# Tuning a minibinder against a NIPSNAP domain-containing protein

The starting design is a helical minibinder of 94 residues that lays its fourth helix across the strands and helices of its target, a NIPSNAP domain-containing protein. Every structure and binding change here is a computer's prediction rather than a laboratory observation.

Target sequence: MIRALTLGLLLAATAASGFAAEPKNDQDKTKTEKDAKEECDCCDTGAIKVFELRTYYTNEGKLNALNARFRDHTNRLFKKHGITIVGFWTPQDKEKGKEDTLVYLISFPSREAAAASWKAFQADPEWHKARDESEKAGKIIKKVESIYLDPTDYSPIK

Starting binder: NLSYIIRLRAEMNTFLTEYADDPKQAAEFLADFAAFLEKMIAKNREQLAQAQAQGQQINAQQLDKVDMDEDDQTEFEQYMNLYEYMVEKALRKR

Folding the sequences together gives this model.
């Protein structure tokens, strides 16, 4: 089973400084969804969106700067590049990361659309400018975690 | 660690070349990941050049170190997520 191999490689990579990522991916329906969505994605045809749950762990004292960057820049840039925002949350409890953790959920029409959206977002000079400006007093992000999710059939958000 | 990413690329190339369900998607992925690895190699070389210019002793850990920033981490996550998906798709066959 390739999962065990992939997990082992990921754990070794996380031993490197500044690295974060736990890949999880069990859905790429780009060709199928493309055919199913031939011109009417807006018709609520049961096309299954994919969701990405991301967790940011900030460097000490940087959560407010991260929140400001999302509020002032990143949310607009996500919309610009087809990254649909579901919500943002912070932990309630100090020992669960209240002071350094931001959790957010975004969605895409497909895994292929997600790859394209991230590529376009990361290439955008406006994003580069916003990130550079926000980090003049030091790096904001220590670690990024991500997992792709399918909604369950009972989920109110699909 | 740079050596980990290098080994990972080799494993991805071996598996996808033989087993990928969609060879075109696999080829595009492998090209993109190779470009990412080249970026990580460039960062490692720049880091080592800076340490050498400052007279620092360079040990085995520093030879292998890559300092991934926020965007690098997001990009790496996307490649790992897509690779795992392609593996799962290939292994669903009998």
């Amino acid at each position: 089973m390739i999962r065990a191999l992939t997990l082992g490689l990921l754990l070794a990579a996380t031993a490197a400084s500044g690295f974060a990522a736990e890949p999880k991916n069990d859905q790429d329906k780009t060709k199928t969804e493309k055919d199913a969505k031939e011109e009417c994605d807006c018709c609520d045809t049961g096309a299954i969106k994919v969701f990405e749950l991301r967790t940011y762990y900030t460097n000490e004292g940087k959560l407010n700067a991260l929140n400001a960057r999302f509020r002032d820049h990143t949310n607009r840039l996500f919309k610009k590049h087809g990254i649909t925002i579901v919500g943002f949350w912070t932990p309630q409890d100090k020992e669960k990361g209240k002071e350094d953790t931001l959790v957010y959920l975004i969605s895409f029409p497909s895994r292929e659309a997600a790859a394209a959206s991230w590529k376009a977002f990361q290439a955008d000079p406006e994003w580069h400018k916003a990130r550079d400006e926000s980090e003049k007093a030091g790096k904001i992000i220590k670690k990024v975690e991500s997992i792709y999710l399918d909604p369950t059939d009972y989920s109110p958000i699909k | 660690n740079l050596s980990y990413i290098i080994r990972l690329r080799a494993e991805m190339n071996t598996f996808l070349t033989e087993y990928a369900d969609d060879p075109k998607q696999a080829a595009e992925f492998l090209a993109d990941f190779a470009a990412f690895l080249e970026k990580m190699i460039a960062k490692n070389r720049e880091q080592l050049a800076q340490a050498q210019a400052q007279g620092q002793q360079i040990n085995a850990q520093q030879l292998d170190k890559v300092d991934m920033d926020e965007d690098d981490q997001t990009e790496f996550e996307q490649y790992m997520n897509l690779y795992e998906y392609m593996v799962e798709k290939a292994l669903r066959k009998r």

The binder's Asp69, Glu70 and Asp71 meet the target's Arg69 and Arg131. Further along, binder residues Gln73, Thr74, Glu77, Gln78 and Asn81 face the target's strands. Each step changes the binder, starting from the best design so far.

## Step 1: E70I and L82N

Problem: Are E70I and L82N bad news for binding?

Solution: Yes, the prediction is bad news. In helix 4, Glu70 forms a salt bridge with target Arg69, despite lying near the like-charged target Glu135. Ile70 trades that bridge for packing against target Tyr56 and Arg131, and the binder shifts. Asn82, like the leucine before it, only grazes the target. The lost charge pair may be the cost.

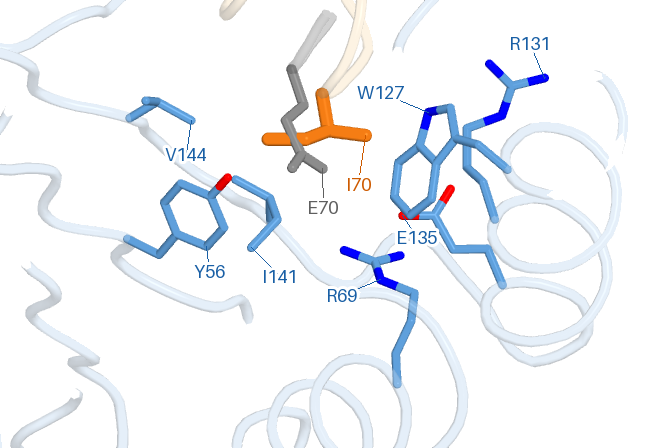
E70I near target Tyr56, Arg69 and Arg131, with the old side chain gray, the new one orange and target residues blue. Throughout, dashed lines are the polar contacts of just the one model drawn; the description keeps to bonds found in a majority of the models.

## Step 2: E11D, T74Y and M80F

Problem: Is binding diminished with E11D, T74Y and M80F?

Solution: Yes, predicted binding is greatly diminished. Thr74 had hydrogen-bonded to target Arg54 and nestled against target Trp118, while the other two positions had little or no contact. The variant finds no reliable placement, perhaps because tyrosine is too large for that spot.

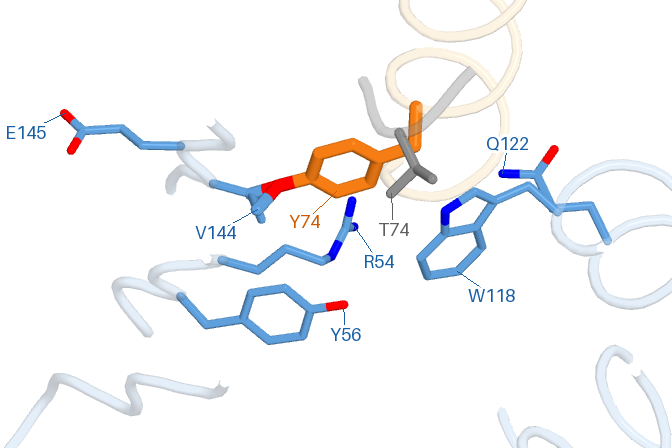
T74Y beside target Arg54, Tyr56 and Trp118.

## Step 3: Q25Y and N81I

Problem: Is binding impaired by Q25Y and N81I?

Solution: Yes, it is impaired in the model. Asn81 rests on target Pro23, Lys24 and Tyr148, whereas Ile81 meets target Arg111 and Tyr148 in a different binding arrangement. Position 25, in helix 2, makes no lasting contact either way. Isoleucine's side chain cannot hydrogen-bond, which may suit these polar surroundings poorly.

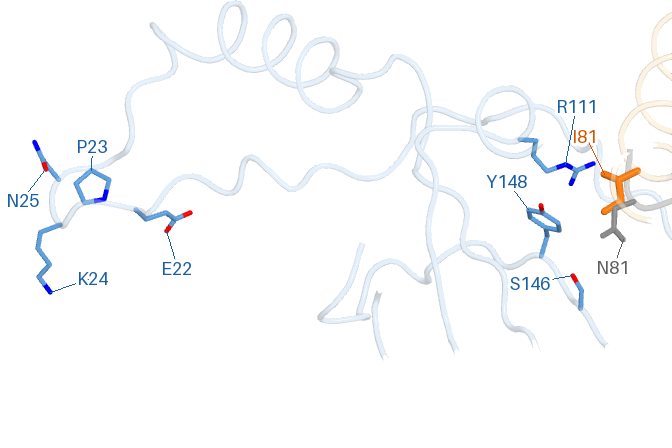
N81I among target Pro23, Lys24, Arg111 and Tyr148.

## Step 4: D71Q and Q78W

Problem: Is the D71Q, Q78W variant a poorer binder than the best design so far?

Solution: Yes, it is predicted to be far poorer. Asp71 had paired with target Arg131 and hydrogen-bonded to target Trp127, while Gln78 had hydrogen-bonded to target Glu52 and Tyr148. Removing the charge at one site or crowding the other could explain why the model cannot place this variant with confidence.

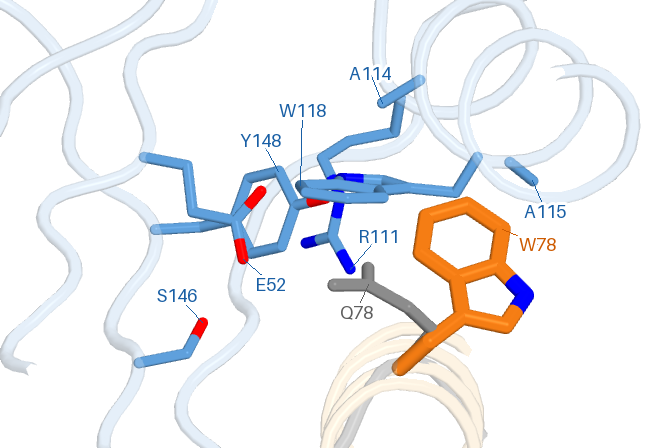
Q78W, laid onto the earlier design's pose, near target Glu52, Trp118 and Tyr148.

## Step 5: E11D, D71E and E75L

Problem: Do E11D, D71E and E75L spell bad news for binding?

Solution: Yes, very bad news, the model predicts. Glu11 had no lasting contact, and Glu75 only brushed target Gln122. Glu71 keeps aspartate's charge but reaches farther, and no dependable complex emerges. Length may matter beside target Trp127 and Arg131, though the other changes could share the blame.

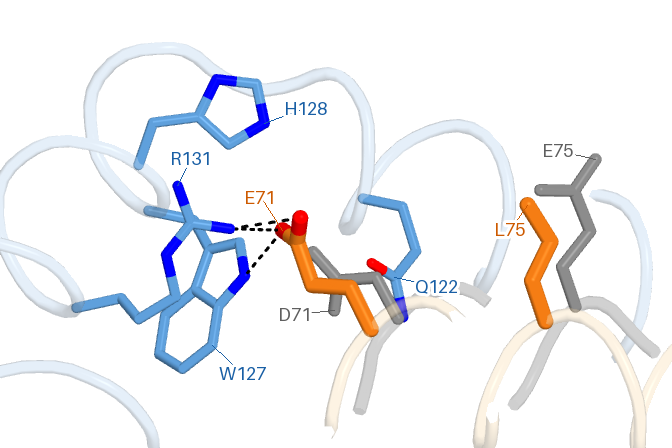
D71E and E75L near target Gln122, Trp127 and Arg131.

## Step 6: E70R, F76Y and E84T

Problem: Do E70R, F76Y and E84T diminish binding?

Solution: Yes, computed binding falls sharply. Phe76 and Glu84 were marginal contacts, but E70R reverses the charge facing target Arg69. Repulsion there is a plausible reason that the binder's position becomes uncertain.

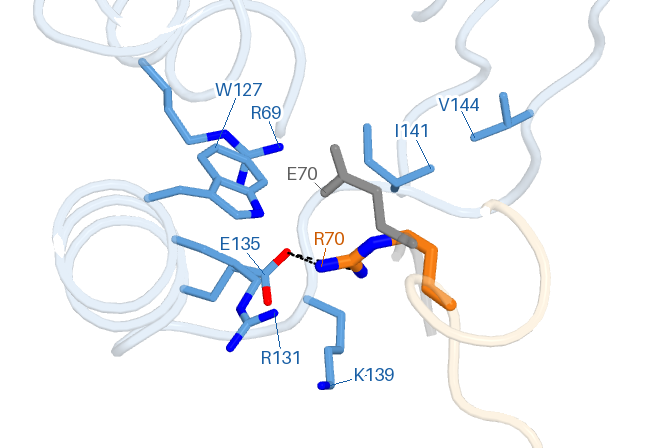
E70R near target Arg69, Arg131 and Glu135.

## Step 7: N1S, E70R and Q78R

Problem: Is binding impaired by N1S, E70R and Q78R?

Solution: Yes, severely, according to the prediction. Asn1 had leaned on target Ala16, and Gln78 on target Trp118 and Tyr148. Again no convincing pose appears. The added positive charges probably suit this arginine-rich surface badly.

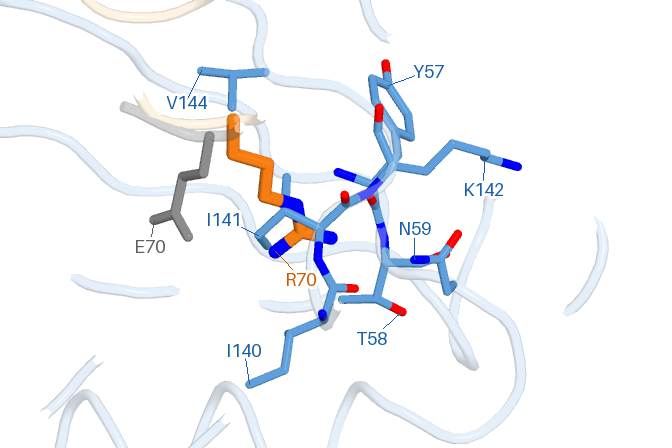
E70R, laid onto the earlier design's pose, near target Tyr57, Ile141 and Lys142.

## Step 8: E11Y, M68P and E77T

Problem: Do E11Y, M68P and E77T make a poorer binder?

Solution: Yes, a poorer one is predicted. Thr77 keeps Glu77's contact with target Ser146 but loses its salt bridge to target Arg54, a possible cause. Pro68 gives up a faint loop contact with target Ser17, position 11 stays off the interface, and the binder moves.

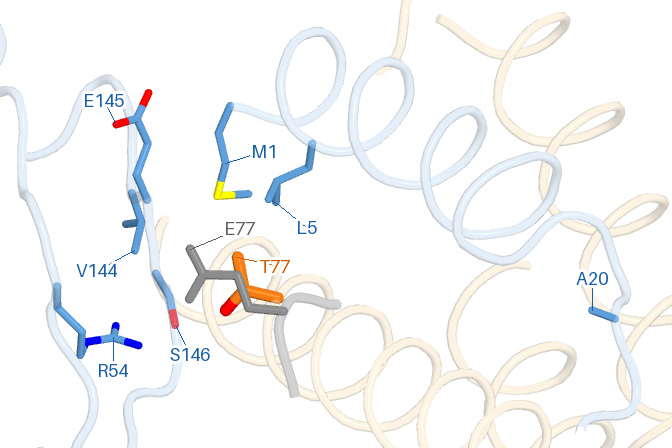
E77T near target Arg54 and Ser146.

## Step 9: D71Y and E75H

Problem: Are D71Y and E75H bad news for the binder?

Solution: Yes, expected binding drops steeply. Both changes replace acids with rings, and the model settles on no trustworthy arrangement. Tyrosine cannot reproduce Asp71's salt bridge to target Arg131, probably a greater loss than Glu75's slight contact.

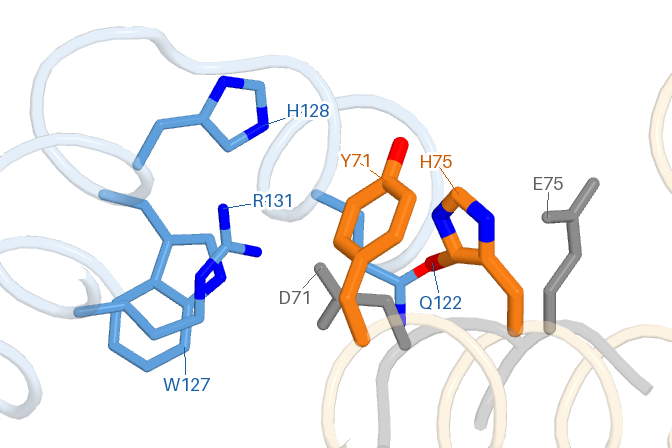
D71Y and E75H near target Gln122, Trp127 and Arg131.

## Step 10: L8V, D69G and D71G

Problem: Is binding diminished in the L8V, D69G, D71G variant?

Solution: Yes, drastically, in the prediction. Leu8 had no lasting target contact, but both aspartates had paired with target Arg131. Glycines remove those charges and may loosen the start of helix 4, which could explain the lack of a clear pose.

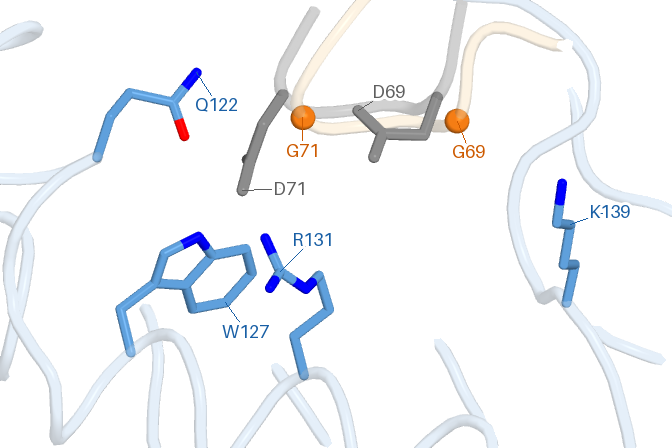
D69G and D71G near target Trp127 and Arg131.

## Step 11: Q73L, E75D and E77D

Problem: Do Q73L, E75D and E77D impair binding?

Solution: Yes, modelled binding is impaired. Leu73 packs against target Lys143 and Val144 but cannot make glutamine's hydrogen bond to the Val144 backbone. The shorter Asp77 bonds to target Ser146 and loses target Arg54. As the binder shifts, Asp75 gains a hydrogen bond to target Gln122 while Asp71 loses its own. The gains apparently fall short of the losses.

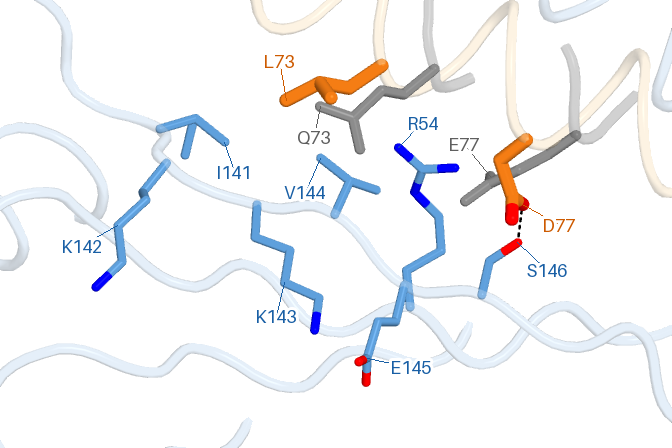
E77D and Q73L near target Arg54, Val144 and Ser146.

## Step 12: Y4R, E70S and Q78L

Problem: Is the Y4R, E70S, Q78L variant a poorer binder?

Solution: Yes, it is computed to be poorer. Ser70 still touches target Ile141 but loses the salt bridge. Leu78 packs against target Ala115 and Trp118, giving up the hydrogen bonds to target Glu52 and Tyr148. Arg4 drops tyrosine's glancing contacts, and the binder sits differently. Packing seems a poor substitute for those polar links.

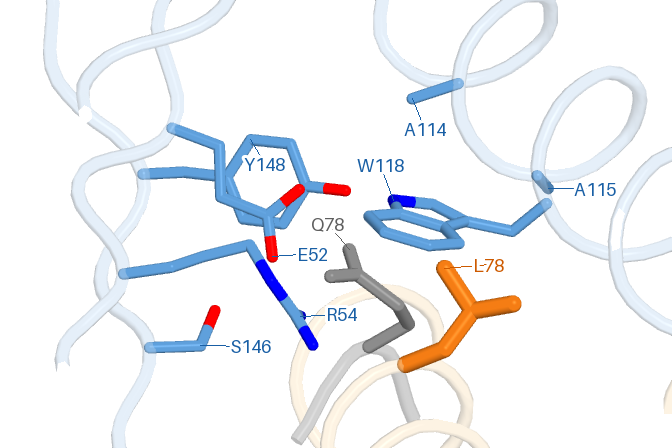
Q78L among target Glu52, Ala115, Trp118 and Tyr148.

## Step 13: Y4H, T74A and L91R

Problem: Are Y4H, T74A and L91R bad news for binding?

Solution: Yes, a large loss is predicted. Positions 4 and 91 had little or no contact, while Ala74 lacks the hydroxyl that reached target Arg54. No placement is credible. Together with step 2, this hints that threonine's size and hydroxyl suit the site.

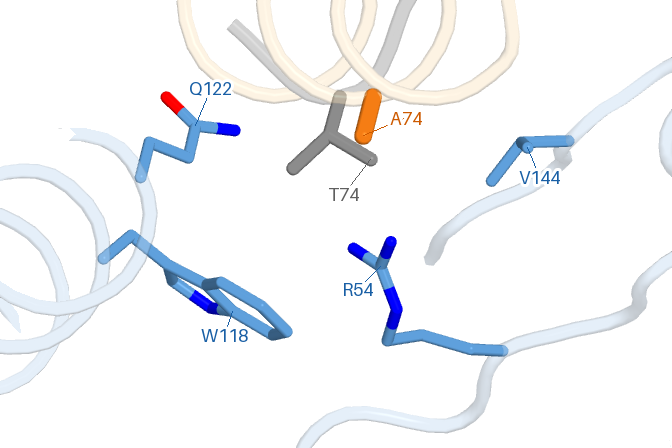
T74A beside target Arg54 and Trp118.

## Step 14: Y4R, N81H and K93A

Problem: Is binding diminished with Y4R, N81H and K93A?

Solution: No, predicted binding is enhanced, and all three changes carry forward. As the binder shifts, His81 leaves Asn81's partners, target Pro23 and Lys24. It packs against target Tyr148 and hydrogen-bonds to target Ser146 and, through its backbone, to target Arg111. Unlike isoleucine, histidine offers both a flat ring and polar atoms. Arg4 and Ala93 make no lasting contact, so His81 is the likeliest contributor, though it is never tried alone.

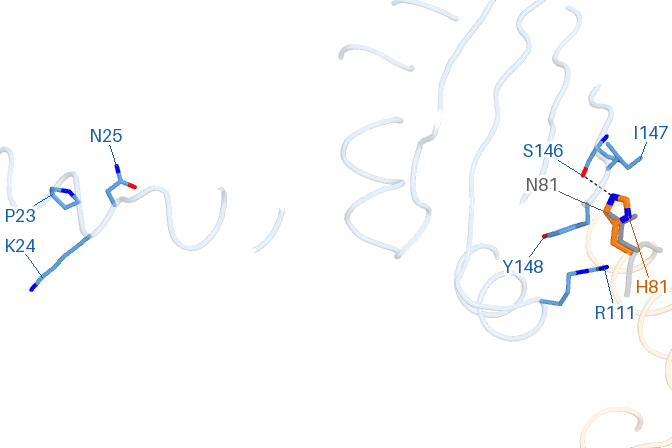
N81H among target Arg111, Ser146 and Tyr148.

## Step 15: K65E and Y79L

Problem: Is binding impaired by K65E and Y79L?

Solution: Not at all; the model predicts an improvement, and both are kept. Neither position 65, in a loop, nor position 79, in helix 4, holds the target before or after. The contacts do not explain this gain.

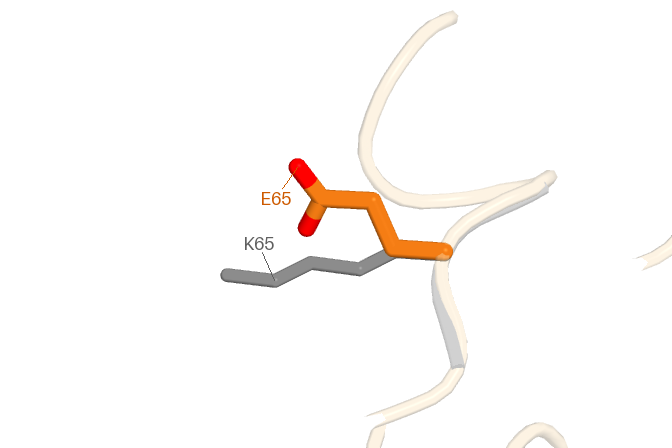
K65E, with the old binder laid onto the new pose and no target residue close enough to draw.

## Step 16: N1Q, K43L and L82M

Problem: Do N1Q, K43L and L82M make a poorer binder than the best design so far?

Solution: No, a better one is predicted, and all three stay. Leu82 had packed against target Ala115, while the more flexible Met82 lightly brushes target Arg111, Glu112 and Ala115. Binder Gln25 gains a hydrogen bond to target Glu112, which may help. Positions 1 and 43 are off the interface both before and after.

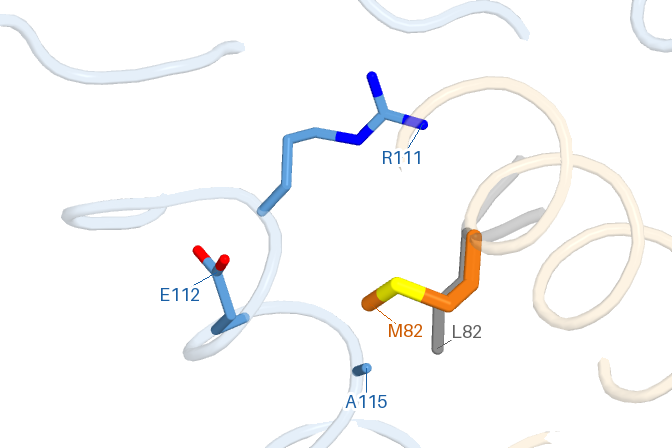
L82M near target Arg111, Glu112 and Ala115.

## Step 17: L43K, M82L and E84R

Problem: Are L43K, M82L and E84R bad news for binding?

Solution: Yes, computed binding weakens, so they are dropped. The restored Leu82 returns to target Ala115, the binder shifts, and Gln25 loses its bond to target Glu112. Positions 43 and 84 make no lasting contact. This fits a benefit from Met82 without isolating it.

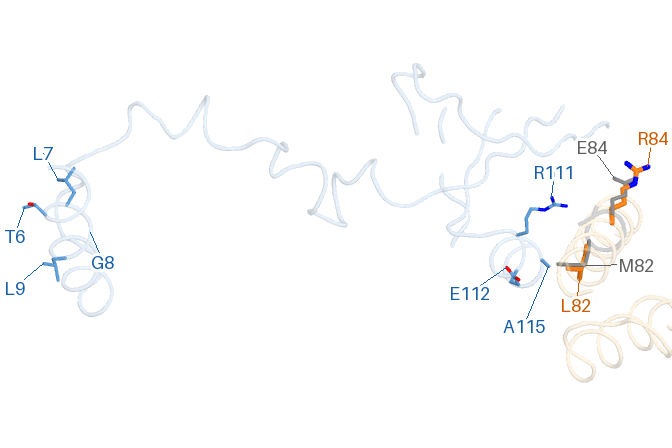
M82L and E84R with target Leu7, Arg111, Glu112 and Ala115.

## The resulting design

The best design comes from step 16 and carries N1Q, Y4R, K43L, K65E, Y79L, N81H, L82M and K93A. It is predicted to bind far better than the start, with a confidently modelled interface.

Final binder: QLSRIIRLRAEMNTFLTEYADDPKQAAEFLADFAAFLEKMIALNREQLAQAQAQGQQINAQQLDEVDMDEDDQTEFEQLMHMYEYMVEKALRAR

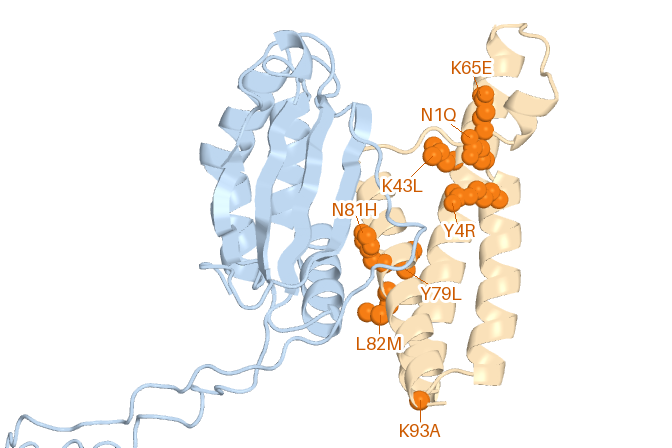
The whole final complex, with the target pale blue, the binder pale orange and side chains that differ from the start as orange spheres.

## What this target wants

The predictions favor a polar face on the binder's fourth helix, although changes always came in groups, so each preference is an inference. They favor an acid at binder position 70 for target Arg69, and specifically aspartate at 71 for target Trp127 and Arg131. Gln73 bonds to the target's strand backbone, the compact Thr74 to target Arg54, and Gln78 to target Glu52 and Tyr148. A polar ring, histidine, suits position 81 beside target Ser146 and Tyr148.

Around that core, binder Gln25, Tyr85 and Lys89 engage target Glu112, and binder Asp32 pairs with target Lys119. Glu77 is not among the final design's main contacts, though both variants replacing it fared worse.

The predictions discourage a positive charge at 70, any tested replacement at 71, tyrosine or alanine at 74, and trading the hydrogen-bonding side chains at 73 and 78 for greasy ones.